# Substitutions in a minibinder against a DUF1801 domain-containing protein

The target was a DUF1801 domain-containing protein from an Actinomycetes bacterium.

Target sequence: MTVIDDFLVGVKEPQRSVLLELRKVILEFIPDAEECISYNLPCFKVDGKGIAGFDAYKNHNSYFPFSGHVFQELTSELEGYTFTKGSLHFSKDECLPRDLVKRLIEVRLAQAF

Starting binder sequence: MSEEERKEMLKMIDEIEKILKKNVSKKDFKEFKKLLNAMKEEDLSEEIGNEMFKKMNKLSEDFRGSDEYDKLKELVFDVLFMN

Predicted complex (target, then binder):
């Protein structure tokens, strides 16, 4: 039971299950990450730096790399997605692809360390 | 941060101000304005970001359930992590 598990209790289905799946995928790639709540949302930190996070919105979910410079390195892989400098939208009903999450984390880690 | 990135950040902060001014009390807006000014002036700390979201989370349930609030959350997050 983590603070992120507690956060997700308050999230409605199908978003709860989708975000639980995303949590598992993130931890596959950064298994030693500290799970915390920052900015009122789930955050995964490595050596004190936010690497990945997510939140449920009314009409979509969002993924956060905690850097405005991650998505520009992945533009071909992000075709078909809506994103801003700091937020990647994804479906309430379907988790981000595992390989895309891997790339998001890899790019962020390379910038942070 | 480049001059163009700073111009973009300031534009987003202006948009955040417009959303807040429209939707919160004069008292709350004055408090948010202090945080927005801090966001303009320094490398953004996690503490400033957390304080901003904490105050936003205390706003009315009607506003927090709106599409405009989701836009506000996204804009604030983008400003915090533009660099």
């Amino acid at each position: 039971m983590t603070v992120i598990d507690d956060f997700l209790v308050g999230v409605k289905e199908p978003q709860r299950s989708v975000l639980l799946e995303l949590r598992k995928v993130i931890l596959e790639f950064i298994p030693d990450a500290e799970e915390c709540i920052s900015y009122n949302l789930p955050c995964f930190k490595v050596d004190g730096k936010g690497i990945a996070g997510f939140d449920a919105y009314k009409n979509h979910n969002s993924y956060f790399p905690f850097s405005g410079h991650v998505f520009q390195e992945l533009t071909s892989e992000l075709e078909g997605y809506t994103f801003t400098k700091g937020s990647l939208h994804f479906s309430k009903d379907e988790c981000l692809p595992r390989d895309l999450v891997k790339r998001l984390i890899e790019v962020r880690l390379a910038q942070a360390f | 941060m480049s001059e163009e990135e700073r111009k973009e950040m300031l534009k987003m902060i202006d948009e955040i101000e417009k959303i807040l001014k429209k939707n919160v009390s004069k008292k709350d807006f004055k408090e948010f304005k202090k945080l927005l000014n801090a966001m303009k002036e320094e490398d953004l700390s996690e503490e400033i970001g957390n304080e901003m979201f904490k105050k936003m989370n205390k706003l009315s349930e009607d506003f927090r359930g709106s599409d405009e609030y989701d836009k506000l959350k996204e804009l604030v997050f983008d400003v915090l992590f533009m660099n």

All structures and binding outcomes described here were predicted computationally, and none was measured in an experiment.

## Round 1: Leu80 to Val

Changing the binder's Leu80 to Val was predicted to diminish binding, so the starting design remained the reference, the best design so far. Leucine rested against the target's Tyr39, whereas valine hardly reached it, suggesting that the shorter side chain gave up useful hydrophobic contact.

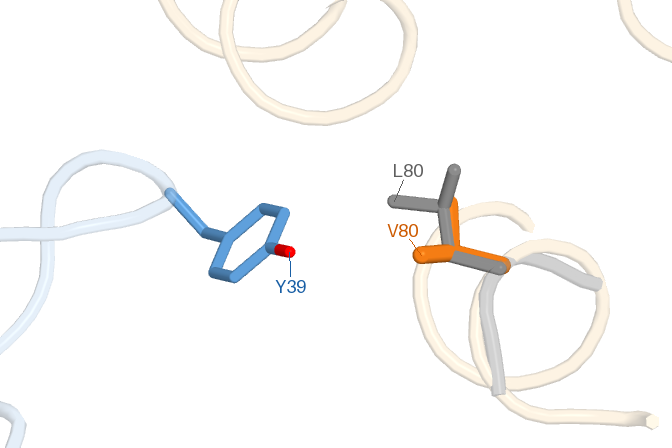
Leu80 to Val, with the old side chain in gray, the new one in orange and target Tyr39 in blue. Dashes in these pictures mark polar contacts in a single prediction; the description keeps to bonds found in a majority of the models.

## Round 2: Met82 to Thr

Met82 to Thr left predicted binding about the same and was not kept. The backbone of this loop residue had hydrogen-bonded to target His69, while threonine only grazed target His69 and Lys85. That bond appeared dispensable.

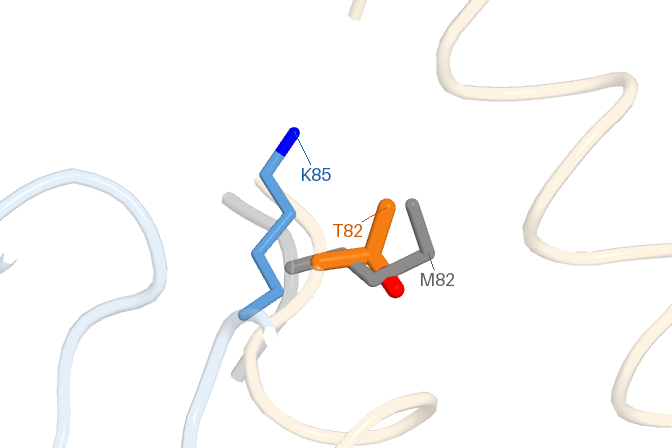
Met82 to Thr, shown with target Lys85.

## Round 3: Asp78 to Asn

By the score, Asp78 to Asn was inferior to the reference. The amide, in binder helix 5, kept a hydrogen bond to target Thr84 but lost the one to the target's Gly86 backbone. A carboxylate may be the better acceptor here, although binder Glu74 and Met82 also lost contacts.

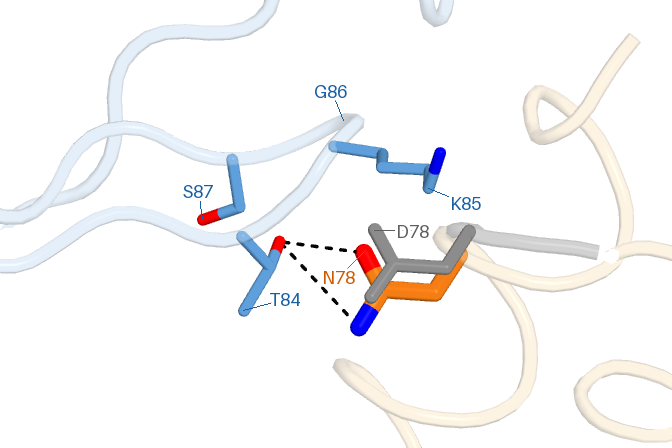
Asp78 to Asn beside target Thr84, Lys85, Gly86 and Ser87.

## Round 4: Asp70 to Glu

Asp70 to Glu was level with the reference by the score and was set aside. Both helix 5 residues lay against target Tyr57 and hydrogen-bonded to the target's Lys58 backbone. Glutamate added packing against Lys58, perhaps offset by hydrogen bonds lost elsewhere, to target Asn40 and Asn59.

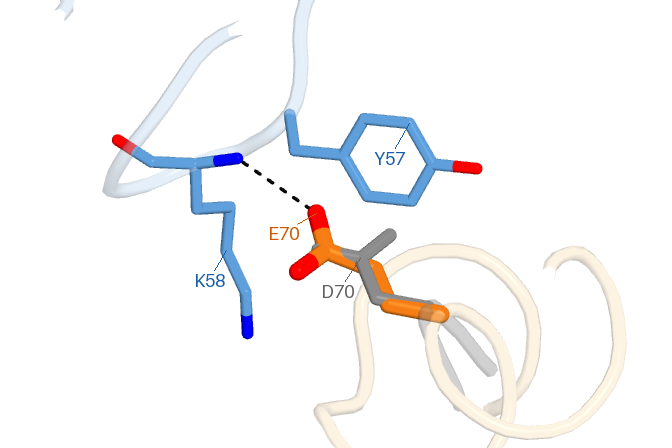
Asp70 to Glu near target Tyr57 and Lys58.

## Round 5: Phe77 to Met

The substitution of Phe77 to Met was predicted to stabilize the complex, and this design became the reference. From helix 5, methionine touched the same target residues as phenylalanine: Tyr39, Leu41, Phe64 and Phe66. Elsewhere, binder Phe53 gained contact with target Asn40, while contacts with target Ser87 and His69 were lost. These changes did not clearly explain the gain, but a flexible side chain may fit this largely aromatic patch better than a rigid ring.

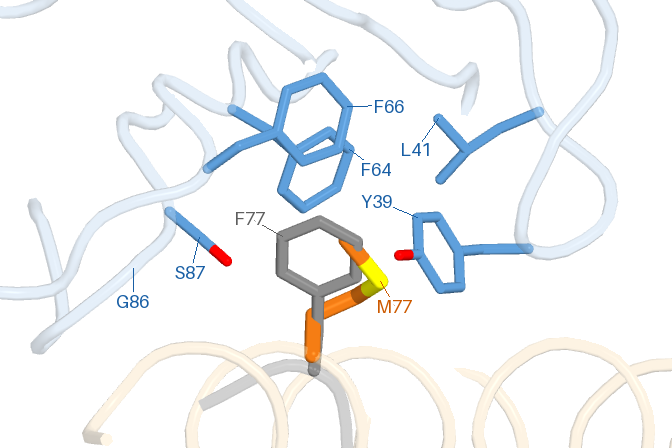
Phe77 to Met among target Tyr39, Leu41, Phe64 and Phe66.

## Round 6: Asp67 to Gly

Predicted binding was essentially unchanged by Asp67 to Gly, and the reference stood. In the Met77 design, this helix 5 aspartate only brushed target Lys58 and Asn59, so there was probably little to lose. Glycine stayed in marginal contact with Lys58.

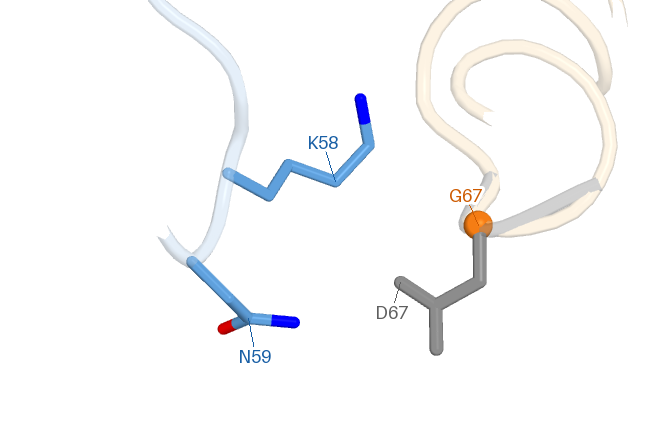
Asp67 to Gly, with target Lys58 and Asn59.

## Round 7: Asp70 to Glu

Tried again with Met77 in place, Asp70 to Glu was neither superior nor inferior by the score and was not adopted. Glutamate again preserved the aspartate's contacts and also leaned on target Lys58. Binder Met82 regained its bond to target His69, without evident benefit.

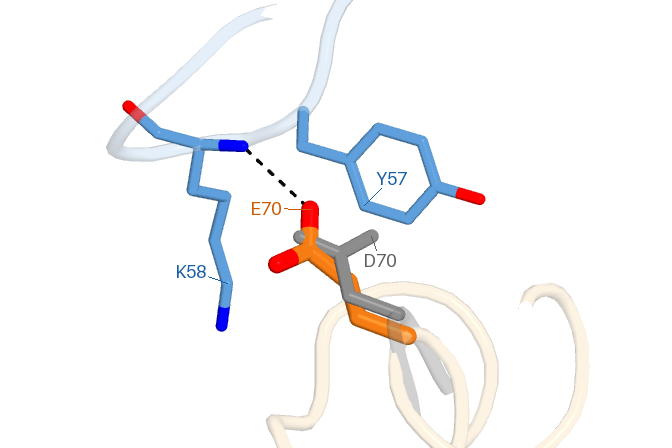
Asp70 to Glu alongside target Tyr57 and Lys58.

## Round 8: Asn57 to Thr

Asn57 to Thr, in binder helix 3, had no clear effect on predicted stability and was dropped. A hydrogen bond to target Asn40 gave way to simple packing against that residue, which apparently served as well.

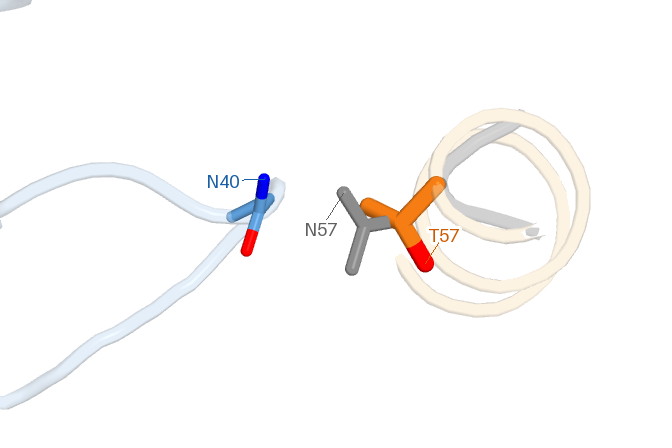
Asn57 to Thr next to target Asn40.

## Round 9: Glu74 to Asp

Shortening Glu74 to Asp was predicted to boost binding, and Asp74 joined Met77 in the reference. Glutamate, in helix 5, had touched target Thr84 and hydrogen-bonded to target His89. Aspartate retained these contacts, added hydrogen bonds to target Tyr57 and Ser87, and nestled against that tyrosine. The shorter chain probably placed the same charge better among these polar groups, outweighing binder Met77's lost contact with target Leu41.

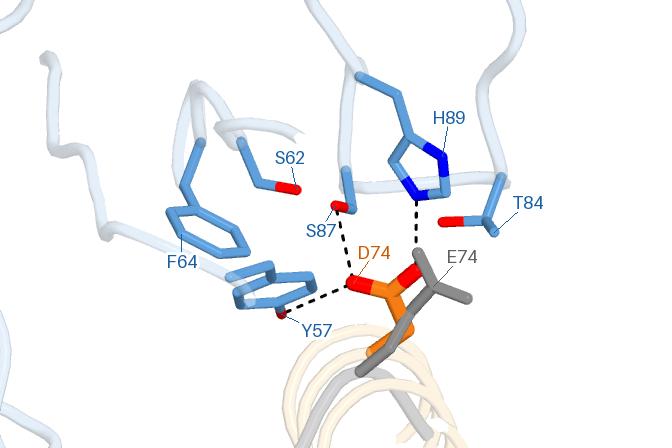
Glu74 to Asp among target Tyr57, Thr84, Ser87 and His89.

## Round 10: Lys73 to Glu

Lys73 to Glu was predicted to destabilize the complex severely and was rejected. Both helix 5 residues lay against target Tyr57, but only lysine formed a salt bridge with target Asp55. Reversing the charge likely turned attraction into repulsion. Binder Phe53 and Asn57 also lost hold of target Asn40.

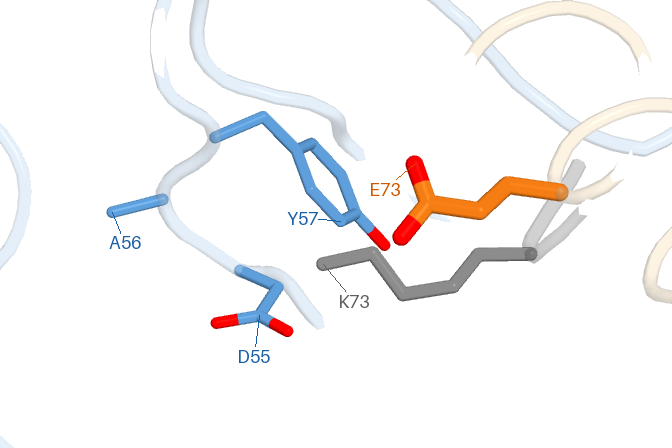
Lys73 to Glu beside target Asp55, Ala56 and Tyr57.

## Round 11: Asn57 to Gly

By the score, Asn57 to Gly was comparable to the reference, which stayed in place. Removing the side chain cost its hydrogen bond and packing with target Asn40. The backbone of binder Phe53 bonded to Asn40 instead, possibly compensating.

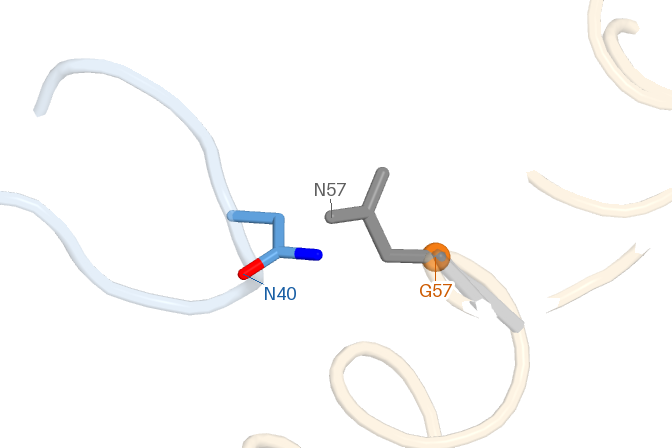
Asn57 to Gly, shown with target Asn40.

## Round 12: Asn57 to Ser

Asn57 to Ser made little difference to predicted binding and was not retained. Serine scarcely met target Asn40, and this time no replacement bond appeared. The asparagine's hydrogen bond therefore seemed to contribute little.

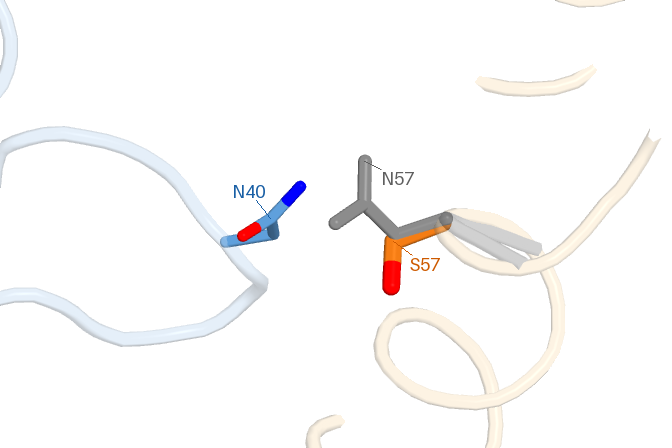
Asn57 to Ser near target Asn40.

## Round 13: Lys73 to Tyr

The design carrying Lys73 to Tyr was far inferior by the score. Tyrosine pressed against target Leu41, Tyr57 and Phe64 and hydrogen-bonded to target Asp55, but the salt bridge was gone. Binder Asp70 also switched its hydrogen bond from the target's Lys58 backbone to target His60. Together with round 10, this suggested that the positive charge mattered more than extra packing.

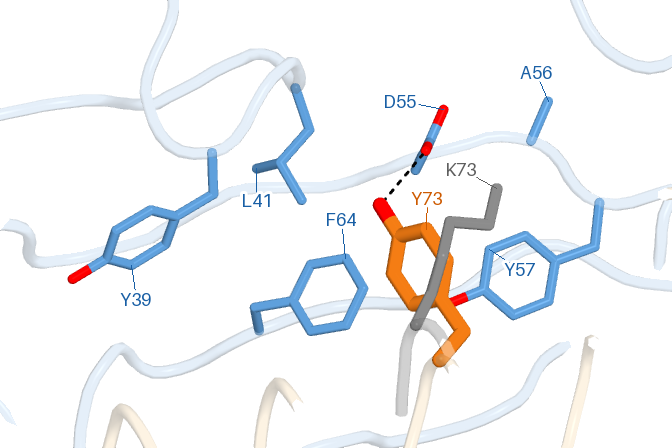
Lys73 to Tyr among target Leu41, Asp55, Tyr57 and Phe64.

## Round 14: Glu8 to Gln

Predicted stability held steady with Glu8 to Gln, and the reference was unchanged. Glutamate, in helix 1, had formed a salt bridge with target Lys85, whereas glutamine made no lasting target contact. Binder Met82 came to rest against Lys85, which may have compensated, or the bridge may simply have been worth little.

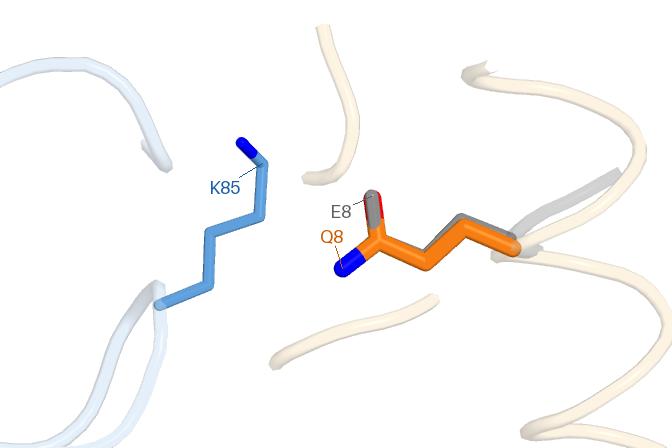
Glu8 to Gln, with target Lys85.

## Round 15: Phe53 to Leu

Phe53 to Leu was predicted to diminish binding and was discarded. From helix 3, phenylalanine spanned target Tyr39 and Asn40, while leucine reached only Tyr39. The broad ring probably covered this target loop better than a smaller, branched side chain.

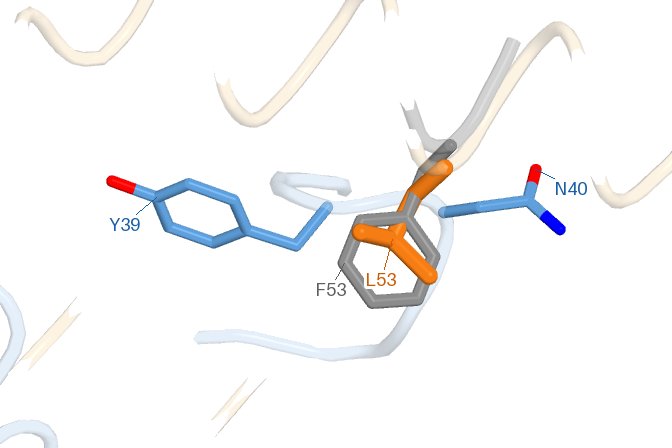
Phe53 to Leu beside target Tyr39 and Asn40.

## Round 16: Asn57 to Asp

Asn57 to Asp roughly matched the reference by the score and was not carried forward. Aspartate kept the hydrogen bond to target Asn40 but packed less closely. The position evidently tolerated a negative charge too.

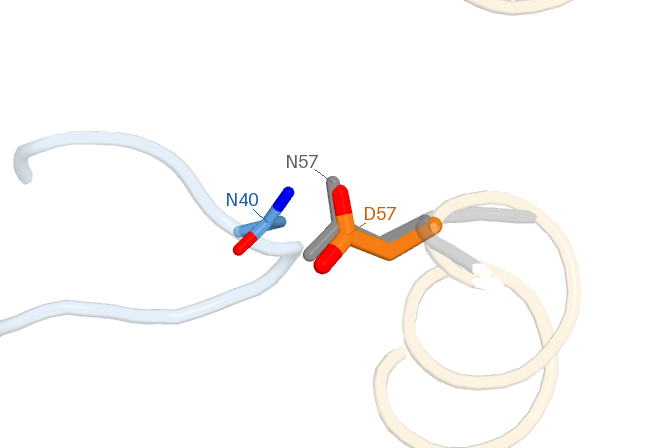
Asn57 to Asp next to target Asn40.

## Round 17: Met77 to Val

Changing Met77 to Val was predicted to diminish binding sharply, so methionine stayed. Valine touched target Phe64 and Gly86 but no longer reached Tyr39 or Phe66, and binder Phe53 and Asn57 parted from target Asn40. It was probably too short for a patch that both methionine and phenylalanine could span, and its branching near the backbone also suits helices poorly.

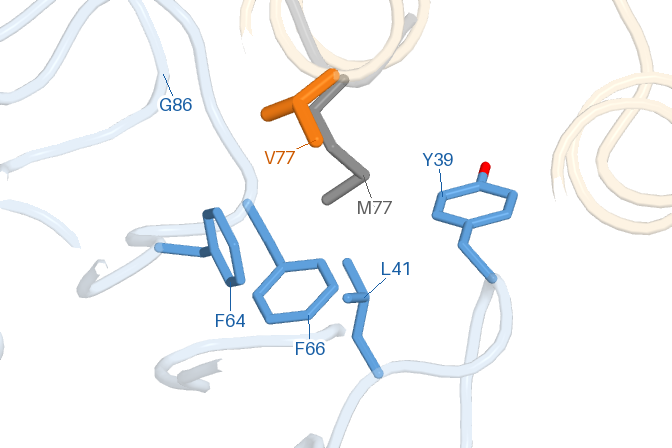
Met77 to Val among target Tyr39, Leu41, Phe64, Phe66 and Gly86.

## Round 18: Phe53 to His

Phe53 to His was predicted to destabilize the complex and was not kept. Like leucine, histidine maintained contact with target Tyr39 but lost target Asn40. A smaller, more polar ring apparently could not stand in for phenylalanine.

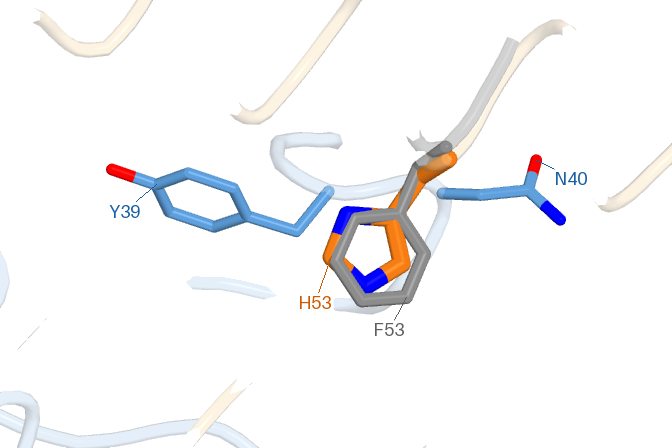
Phe53 to His near target Tyr39 and Asn40.

## The final design

The best design carried Glu74 to Asp and Phe77 to Met. It was superior to the starting design by the score, and its interface was predicted with confidence.

Final binder sequence: MSEEERKEMLKMIDEIEKILKKNVSKKDFKEFKKLLNAMKEEDLSEEIGNEMFKKMNKLSEDFRGSDEYDKLKDLVMDVLFMN

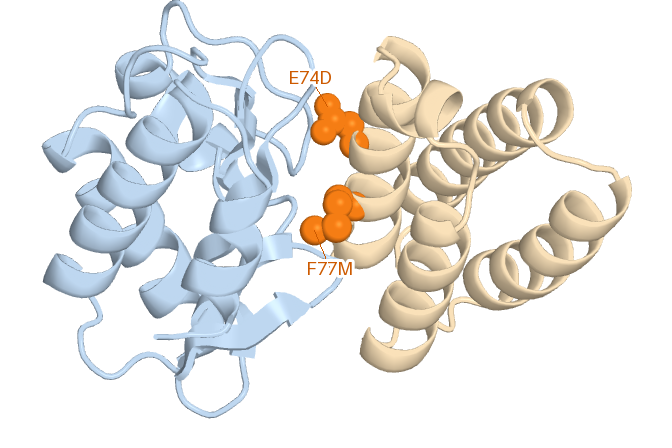
The final complex, with the target in pale blue, the binder in pale orange and the substituted Asp74 and Met77 side chains as orange spheres.

## What this target wants from a binder

The predictions favored an interface built on binder helix 5. Position 73 did best with a positive charge facing target Asp55, and position 74 with a short carboxylate among target Tyr57, Ser87 and His89. Position 77 favored a long, flexible hydrophobic side chain across target Tyr39, Phe64 and Phe66, while aspartate at 78 suited target Thr84 and the Gly86 backbone. Binder Leu80 and, from helix 3, Phe53 supplied further hydrophobic cover for target Tyr39.

The predictions argued most strongly against replacing binder Lys73 with an acidic or aromatic residue and against shortening Met77 to valine. They also disfavored smaller side chains at 53 and 80 and an amide at 78. Binder positions 8, 57, 67, 70 and 82 tolerated the substitutions tried, without gaining from them. Binder Glu46, Asn50 and Phe81 also contacted the target around Tyr39, but they were never varied, so their preferences remained unknown.